# Mutations in an antibody Fv designed against Holliday junction resolvase

Target, Holliday junction resolvase: MIKLILPIEPVAQARPRARRFGKGIRLYDPPKTATFKKQLRALATEMYHDAPVEGEIYLKVAFYRKIQKSISKKEHDRRASGAHRPIVKADLSNYLKSFEDALNGVLWKDDAMIVHEEIDKYYSDKPRIEVEIYAKETYEVRSMTNVD

Starting Fv, with heavy (HC) and light (LC) chains each numbered sequentially: VH: EVQLQQSGPELVQPGASVKISCKTSGYDFTRSLIHWVKQSHGKSLEWIGGILVRDDDTSYKQSFKDKATLTVDKSSSTAYMELNSLTSEDSAVYYCATPLFAYWGQGTLVTVSA VL: DILLTQSPAILSVSPGERVSFSCRASQSISYYLHWFQQRINGSPRLLIEYASTLASGIPSRFSGSGSGTDFTLTINSVESEDIADYYCQQVNYNTLTFGSGTKLEIK

The predicted pose of the binder on its target:
Amino acid sequence: MIKLILPIEPVAQARPRARRFGKGIRLYDPPKTATFKKQLRALATEMYHDAPVEGEIYLKVAFYRKIQKSISKKEHDRRASGAHRPIVKADLSNYLKSFEDALNGVLWKDDAMIVHEEIDKYYSDKPRIEVEIYAKETYEVRSMTNVD
Amino acid sequence: EVQLQQSGPELVQPGASVKISCKTSGYDFTRSLIHWVKQSHGKSLEWIGGILVRDDDTSYKQSFKDKATLTVDKSSSTAYMELNSLTSEDSAVYYCATPLFAYWGQGTLVTVSA
Amino acid sequence: DILLTQSPAILSVSPGERVSFSCRASQSISYYLHWFQQRINGSPRLLIEYASTLASGIPSRFSGSGSGTDFTLTINSVESEDIADYYCQQVNYNTLTFGSGTKLEIK
């Protein structure tokens, strides 16, 4: 089991933009998405020093976005504790997409090897991404001893 | 034990180029990132840039984009920084550092004199 | 680029005193800030990660606090070996920036 806390504010996959390329169309990420992926890849490289994971990969990821300052203290405390979770943009699937795309060749050899995902989004005063990566055997033991 | 051994001091003329080496040992260089930092005499530290060794992917501070070039030689576990078109403002100690700036080289003094 | 301003430029204290170093960012950097120590003739040494986490092997007399734009490094009881320059560094985004530095002198 591999566990990482990546101190970076999550950025969701934005809709790709189109540009003419000869007679065809080329898609590319907007600057915010592209920069996030580069930064996340560098951060993960700084924190993870082993070979990329191969085989059947079981993934658990939690995305912690920042809490807005323009809310009441009461609402702030509810968000910080996890009692209130994000129900607005960005979509959880888009957080996952930008995350998975950025970390190919770093955490895993290919994200096509990910066979199971548990994903969450939260608020926090410490924006970050928390990652747990399991091999099949380790995940089956976790599931037997825990009713999550 | 992680070690970064930098090349020795350089005394060079204005307009010349210099290439500083940073030889690493004690960890897997190919899954690593190398930072480069400038420190002028008695002054603050300036981040120059970094290179993701696996991807040969560089990031530079804007002011160094036309000054510095970062490269790696994976077979020798060595990172390089080349400084071009040297002026007296380039006289400094230059450091390489590992991920998270956890380990630093000993520094390379570059002196640019007429 | 994000500017980090450290003040004062020089702190002079007696052994055993509590000292605090200030770092102010030109815009919010959340908690993405590190602190470094550099002794004379030495390379920089990481002290504090991500505003408040003590780096490996660093004595517990060092601590960090703050978020957003205002950050503080504290030495609870200064020792003679703490004579050094101290730098903050922002690690938010693709480029990294060091602060101007504060020199600690022991009287």
């Amino acid at each position: 089991m591999i566990k990482l806390i990546l101190p970076i504010e999550p950025v969701a996959q934005a809709r790709p933009r189109a540009r003419r390329f000869g007679k065809g169309i080329r898609l590319y990420d907007p600057p915010k998405t592209a920069t996030f992926k580069k930064q996340l890849r560098a951060l993960a490289t700084e924190m993870y020093h082993d070979a990329p994971v191969e085989g059947e990969i079981y993934l658990k990821v939690a995305f912690y976005r920042k809490i807005q300052k323009s809310i009441s203290k009461k609402e702030h405390d509810r968000r910080a504790s996890g009692a209130h979770r994000p129900i607005v943009k960005a979509d959880l699937s888009n957080y996952l997409k930008s995350f998975e795309d950025a970390l190919n060749g770093v955490l895993w050899k290919d994200d096509a090897m990910i066979v199971h995902e548990e994903i969450d989004k939260y608020y926090s005063d410490k924006p970050r991404i928390e990652v747990e990566i399991y091999a099949k055997e380790t995940y089956e033991v976790r599931s037997m001893t825990n009713v999550d | 034990e992680v070690q970064l051994q930098q090349s020795g001091p350089e005394l060079v003329q204005p307009g010349a180029s210099v290439k500083i080496s940073c030889k690493t040992s004690g960890y897997d260089f190919t899954r690593s990132l190398i930072h480069w930092v400038k420190q002028s005499h008695g002054k603050s530290l300036e981040w120059i840039g970094g290179i993701l060794v696996r991807d040969d992917d560089t990031s530079y501070k804007q002011s160094f984009k036309d000054k510095a070039t970062l490269t790696v030689d994976k077979s020798s576990s060595t990172a390089y920084m080349e400084l071009n078109s040297l002026t007296s403002e380039d006289s400094a100690v230059y450091y390489c550092a590992t991920p998270l700036f956890a380990y630093w080289g000993q520094g390379t003094l570059v002196t640019v004199s007429a | 680029d994000i500017l980090l301003t450290q003040s004062p430029a020089i702190l002079s204290v007696s052994p055993g005193e509590r000292v605090s170093f200030s770092c102010r960012a030109s815009q919010s950097i959340s908690y993405y800030l590190h602190w470094f120590q550099q002794r004379i003739n030495g390379s920089p040494r990481l002290l504090i990660e991500y505003a408040s986490t003590l780096a490996s092997g660093i004595p517990s007399r060092f601590s960090g606090s703050g978020s957003g734009t205002d950050f503080t490094l504290t030495i609870n009881s200064v020792e003679s070996e703490d004579i050094a320059d101290y730098y903050c560094q922002q690690v938010n985004y693709n480029t990294l920036t060091f602060g101007s530095g504060t020199k600690l002198e022991i009287k």

All structures and binding effects described here were predicted by computation, and none was measured.

## LC S30->H and LC Y32->F

This pair of CDR-L1 mutations was predicted to weaken binding relative to the starting design, which remained the baseline. LC S30 had only grazed target D125 and P127, whereas histidine lay against K66 and P127. Phenylalanine preserved the packing of LC Y32 against target P7 and I8 but, lacking a hydroxyl, lost the hydrogen bonds to the backbone of E9 and P127. Farther away, HC H35 lost its hydrogen bond to target E46. Either mutation could have been responsible.

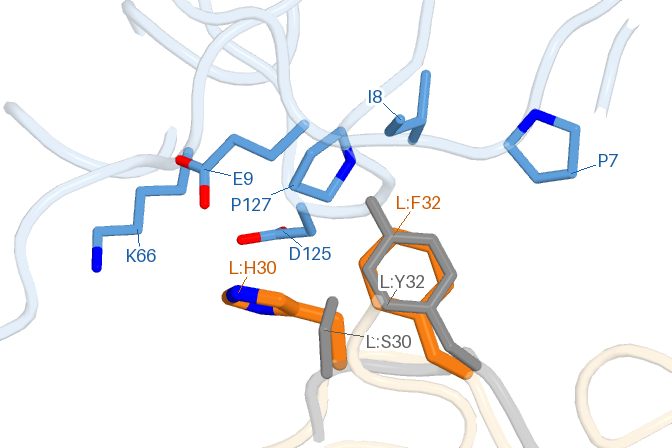
LC Y32->F and LC S30->H with target P7, I8, E9, K66 and P127, showing old side chains in gray, new ones in orange and target residues in blue. In every panel, a dashed line is a polar contact in that particular model; the discussion ignores those that don't recur across predictions.

## LC A51->D and LC S52->T

Predicted binding was improved by these CDR-L2 mutations, and the variant became the baseline. Neither alanine nor aspartate at LC 51 made steady contact with the target, and threonine at LC 52 brushed target K126 as lightly as serine had. The contacts did not explain the gain.

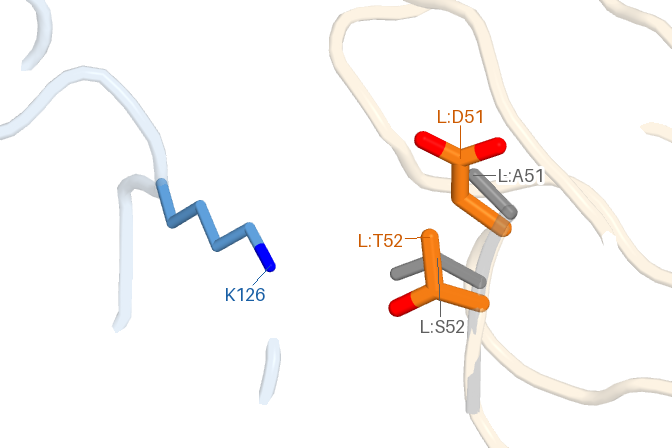
LC S52->T and LC A51->D near target K126.

## HC L100->V and LC T52->I

Together, these mutations were predicted to weaken binding greatly and were discarded. No reliable arrangement of the complex emerged, so new contacts could not be assessed. In the baseline, HC L100 of CDR-H3 rested against target E46 and hydrogen-bonded to it through its own backbone, while LC T52 was peripheral. The shorter, beta-branched valine may have fitted poorly against the target helix, although the isoleucine could not be excluded as the cause.

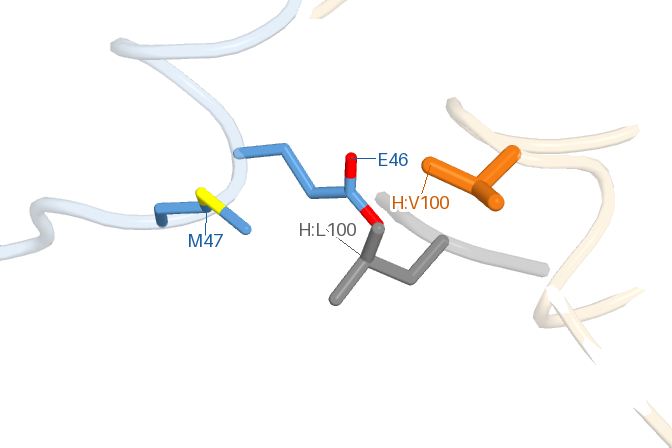
HC L100->V beside target E46 and M47.

## LC Y31->F and LC Y93->D

The variant had reduced predicted binding and was not retained. In CDR-L1, phenylalanine kept the contacts of LC Y31 with target P7, K126 and P127, but not the hydrogen bond to the P127 backbone. In CDR-L3, the backbone of LC Y93 had hydrogen-bonded to target Q39, which aspartate scarcely reached. Each mutation thus removed a polar interaction, and either loss might have mattered.

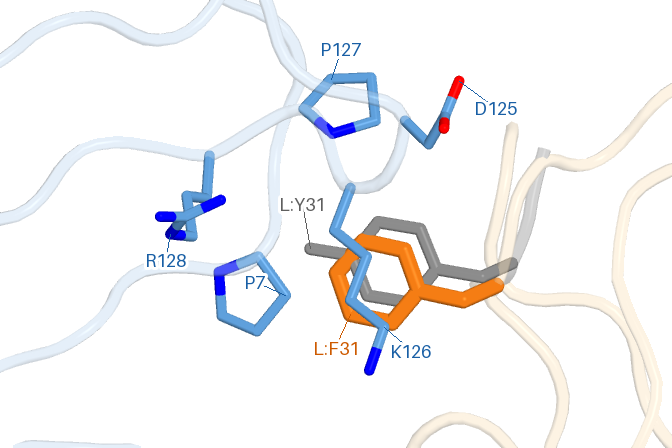
LC Y31->F among target P7, K126 and P127.

## HC H35->S and HC D57->P

A large reduction in predicted binding followed, and the baseline stood. HC H35 in CDR-H1 had hydrogen-bonded to target E46, but the smaller serine made no lasting contact. Proline in CDR-H2 removed the salt bridge from HC D57 to target K38. New interactions of HC R31 with target H49 and D50, and of HC L33 with E46, apparently could not compensate for losing these partners of charged helix residues.

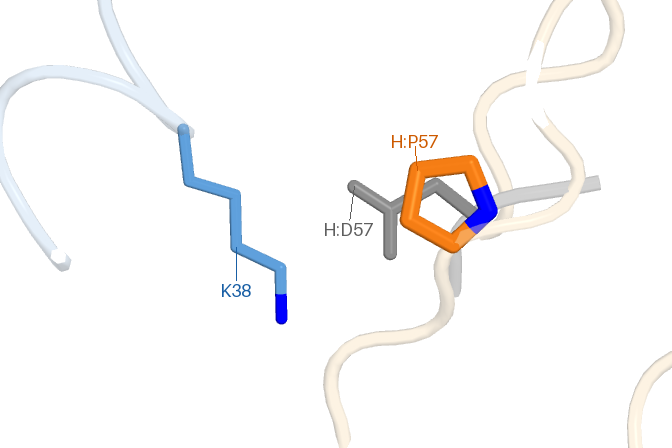
HC D57->P next to target K38.

## HC R31->Y

This single CDR-H1 mutation was predicted to strengthen binding greatly and was carried forward. Arginine had contacted target D50 and A51, whereas tyrosine extended across the loop from H49 to P52. In addition, HC P99 now met target H49 and HC L100 met M47, although HC L33 left A42. A broad, rigid ring probably complemented this loop better than a flexible charged chain, even with the acidic D50 nearby.

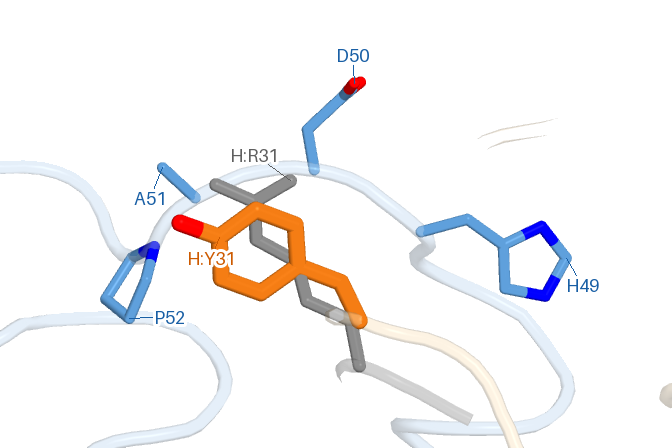
HC R31->Y against target H49, D50, A51 and P52.

## HC S59->V

Predicted binding was sharply reduced by this CDR-H2 mutation, which was rejected. Serine and valine alike made only marginal contact with target K38, but their neighbours were affected: HC D57 lost its salt bridge to that lysine, and HC T58 lost its backbone hydrogen bond to it. A branched, nonpolar group may have disturbed the polar surroundings that held the lysine in place.

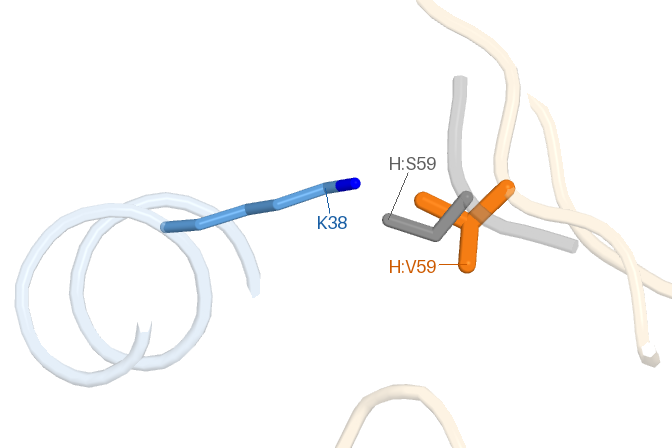
HC S59->V near target K38.

## LC Y32->F and LC Y50->F

Removing these two hydroxyls was predicted to weaken binding substantially, so both tyrosines were kept. LC F32 again covered target P7 and I8 without bonding to the backbone of E9 or P127. In CDR-L2, LC F50 retained target P7 but lost M47, and the CDR-H3 contacts with M47 and H49 also disappeared. The rings alone seemed insufficient, although the cost could not be divided between the positions.

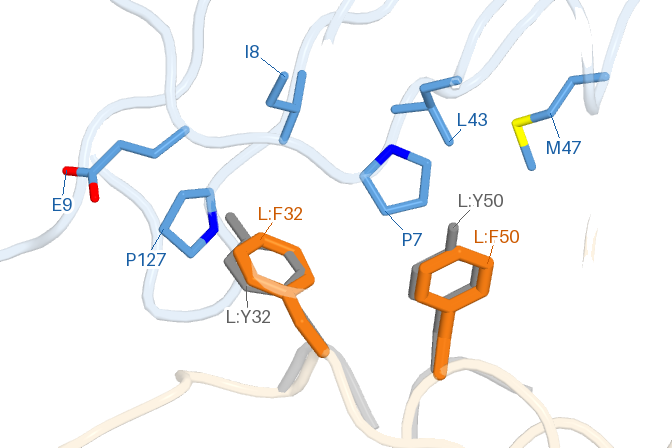
LC Y32->F and LC Y50->F with target P7, I8, E9, M47 and P127.

## HC Y31->L and LC Y50->L

With leucine at both positions, predicted binding was much reduced, and the baseline was kept. HC L31 touched target D50 and A51 but no longer H49 or P52. LC L50 kept target P7 and lost M47, as did HC L100. The narrower footprints suggested that hydrophobicity could not replace the reach of tyrosine at one or both sites.

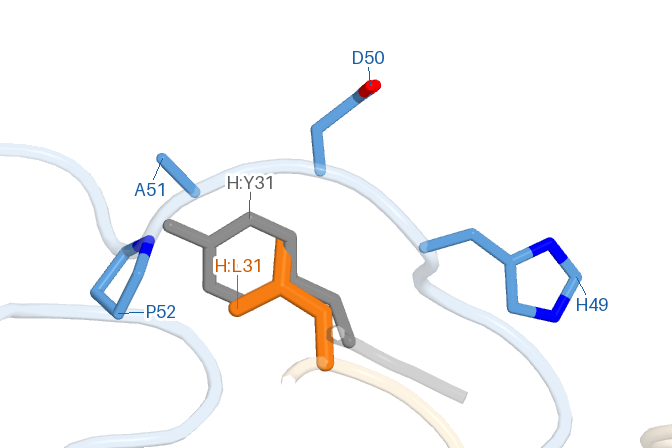
HC Y31->L beside target H49, D50, A51 and P52.

## HC L52->K and LC Y93->W

These mutations were predicted to weaken binding markedly and were dropped. HC L52 in CDR-H2 had lain against target A42 and T45; lysine kept only T45 and brought a positive charge close to R41. Tryptophan at LC 93 traded the backbone hydrogen bond to target Q39 for packing against L43 and E46. The binder shifted, breaking the salt bridges from HC D55 to target R41 and from HC D57 to K38. Repulsion, added bulk or both may have displaced it.

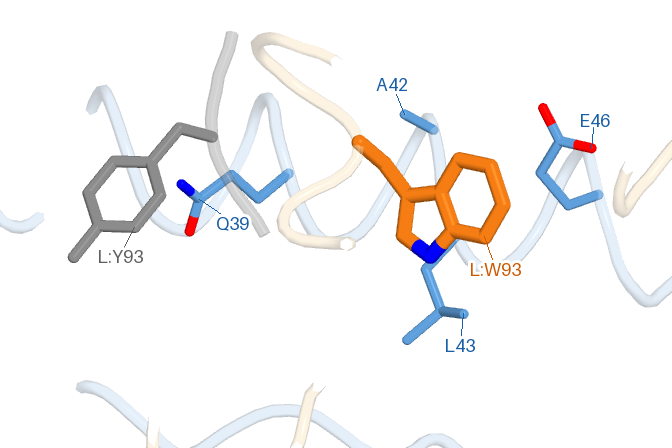
LC Y93->W with target Q39, A42, L43 and E46, the old binder superimposed on the new pose.

## HC D55->G and LC Y32->D

Predicted binding fell steeply, leaving the baseline in place. The complex could not be modelled with confidence, so only the former contacts offered clues. Glycine removed the CDR-H2 carboxylate that had paired with target R41. Aspartate replaced the LC ring that had covered target P7 and I8, and may have placed a negative charge near E9.

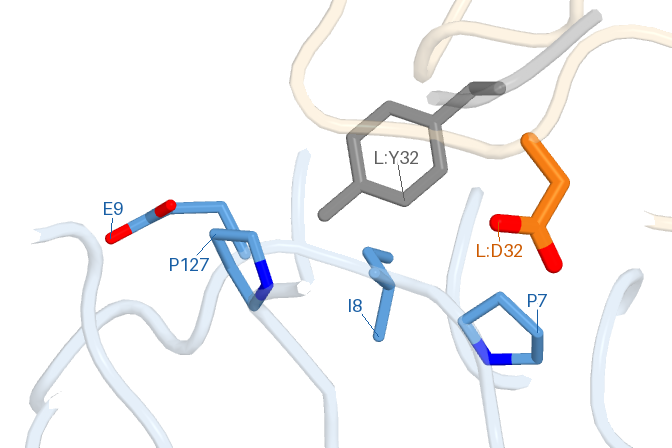
LC Y32->D with target P7, I8, E9 and P127, the variant superimposed on the earlier design's pose.

## LC Y32->T

On its own, this mutation was predicted to weaken binding, and it was set aside. Threonine still touched target P7, but lost I8 and the hydrogen bonds to the backbone of E9 and P127. LC Y93 gained contact with target I8, while LC Y31 lost its own bond to P127. Taken with the phenylalanine and aspartate variants, this suggested that the site favored a hydroxyl held at the far end of a ring.

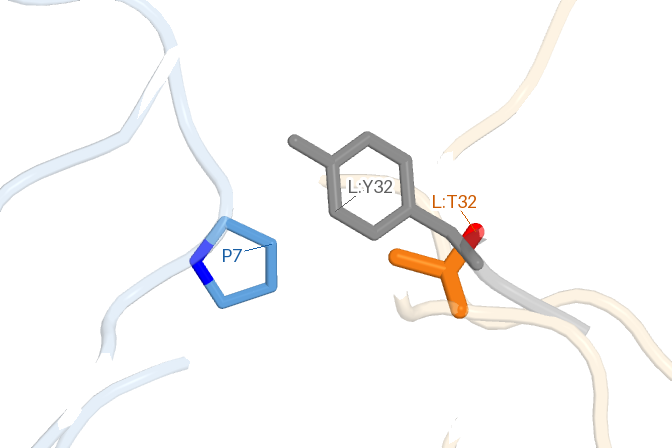
LC Y32->T near target P7, the old binder superimposed on the new pose.

## LC S30->R

Arginine here caused a large drop in predicted binding and was not adopted. Where serine had skimmed target D125 and P127, arginine pressed against K66 and P127, placing its positive charge near that of K66. Repulsion plausibly contributed, and crowding may have as well, since histidine had reached the same residues in another variant predicted to bind more weakly.

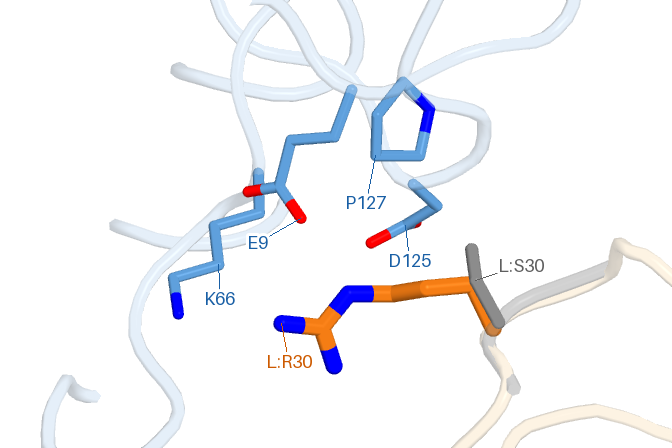
LC S30->R among target E9, K66, D125 and P127.

## LC S30->K and LC Y93->W

This combination was predicted to weaken binding considerably, and the baseline was retained. Lysine at LC 30 contacted target P127 and formed a salt bridge with E9. Tryptophan lay against target Q39 and L43 but again lost the backbone hydrogen bond to Q39. The new salt bridge therefore did not ensure a gain, and with tryptophan also present, the lysine's own effect remained unresolved.

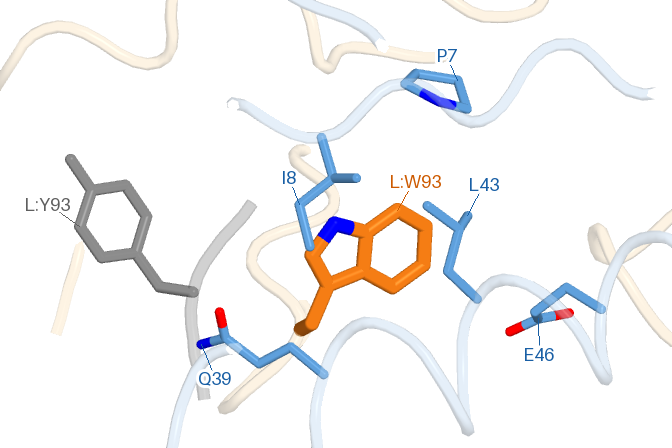
LC Y93->W with target Q39, L43 and E46, the old binder superimposed on the new pose.

## HC P99->R and LC T95->N

These mutations were predicted to strengthen binding, and both entered the baseline. HC P99 in CDR-H3 had rested against target E46 and H49. Arginine kept the H49 contact and hydrogen-bonded to E46 through its backbone, plausibly using the amide hydrogen that proline lacks. HC L33 moved from target T45 to A42. Neither residue at LC 95 in CDR-L3 engaged the target steadily, so the new hydrogen bond was the likelier explanation, though it was never tested alone.

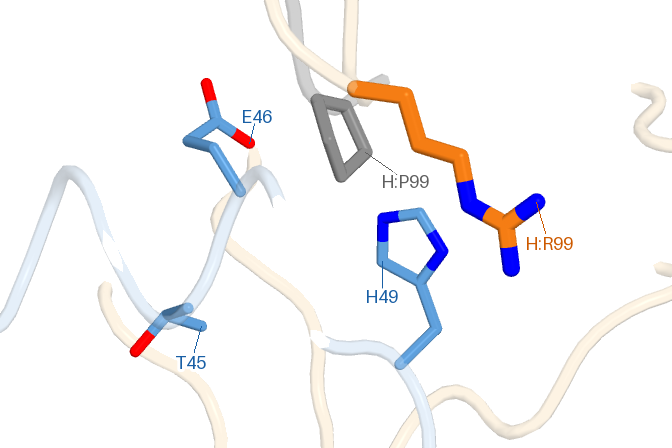
HC P99->R with target T45, E46 and H49.

## The final design and the target's preferences

The best design combined HC R31->Y, HC P99->R, LC A51->D, LC S52->T and LC T95->N. Its interface was modelled with confidence, and its predicted binding was greatly improved over the start.

Final sequence: VH: EVQLQQSGPELVQPGASVKISCKTSGYDFTYSLIHWVKQSHGKSLEWIGGILVRDDDTSYKQSFKDKATLTVDKSSSTAYMELNSLTSEDSAVYYCATRLFAYWGQGTLVTVSA VL: DILLTQSPAILSVSPGERVSFSCRASQSISYYLHWFQQRINGSPRLLIEYDTTLASGIPSRFSGSGSGTDFTLTINSVESEDIADYYCQQVNYNNLTFGSGTKLEIK

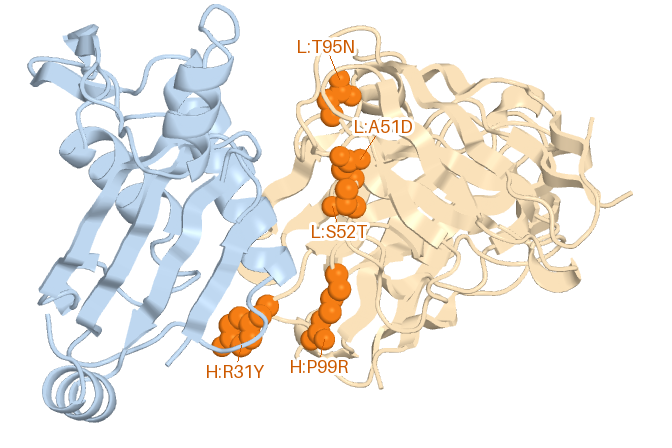
The final complex, with the target in pale blue, the binder in pale orange and side chains differing from the start as orange spheres.

The predictions favored tyrosines against the target's loops. HC Y31, spanning target H49 to P52, gave the clearest gain. LC Y31, Y32 and Y50 surrounded target P7, with the first two also hydrogen-bonding to exposed target backbone and the last reaching M47.

Along the target helix, the predictions favored polar partners for charged residues. Target E46 was held by HC H35 and the backbones of HC R99 and L100, and target R41 paired with HC D55. Target K38 was hydrogen-bonded by HC S59 in the final model, having earlier paired with HC D57. HC L33, L52 and L100 and LC Y93 supplied the packing around target A42 to M47.

The changes to avoid, on these predictions, were shortening LC Y32, enlarging LC S30, particularly to arginine beside target K66, and replacing HC S59 with a branched nonpolar residue. Evidence from paired mutations also argued, less firmly, against removing the tyrosine hydroxyls, placing lysine at HC 52 near target R41, and substituting tryptophan or aspartate for LC Y93.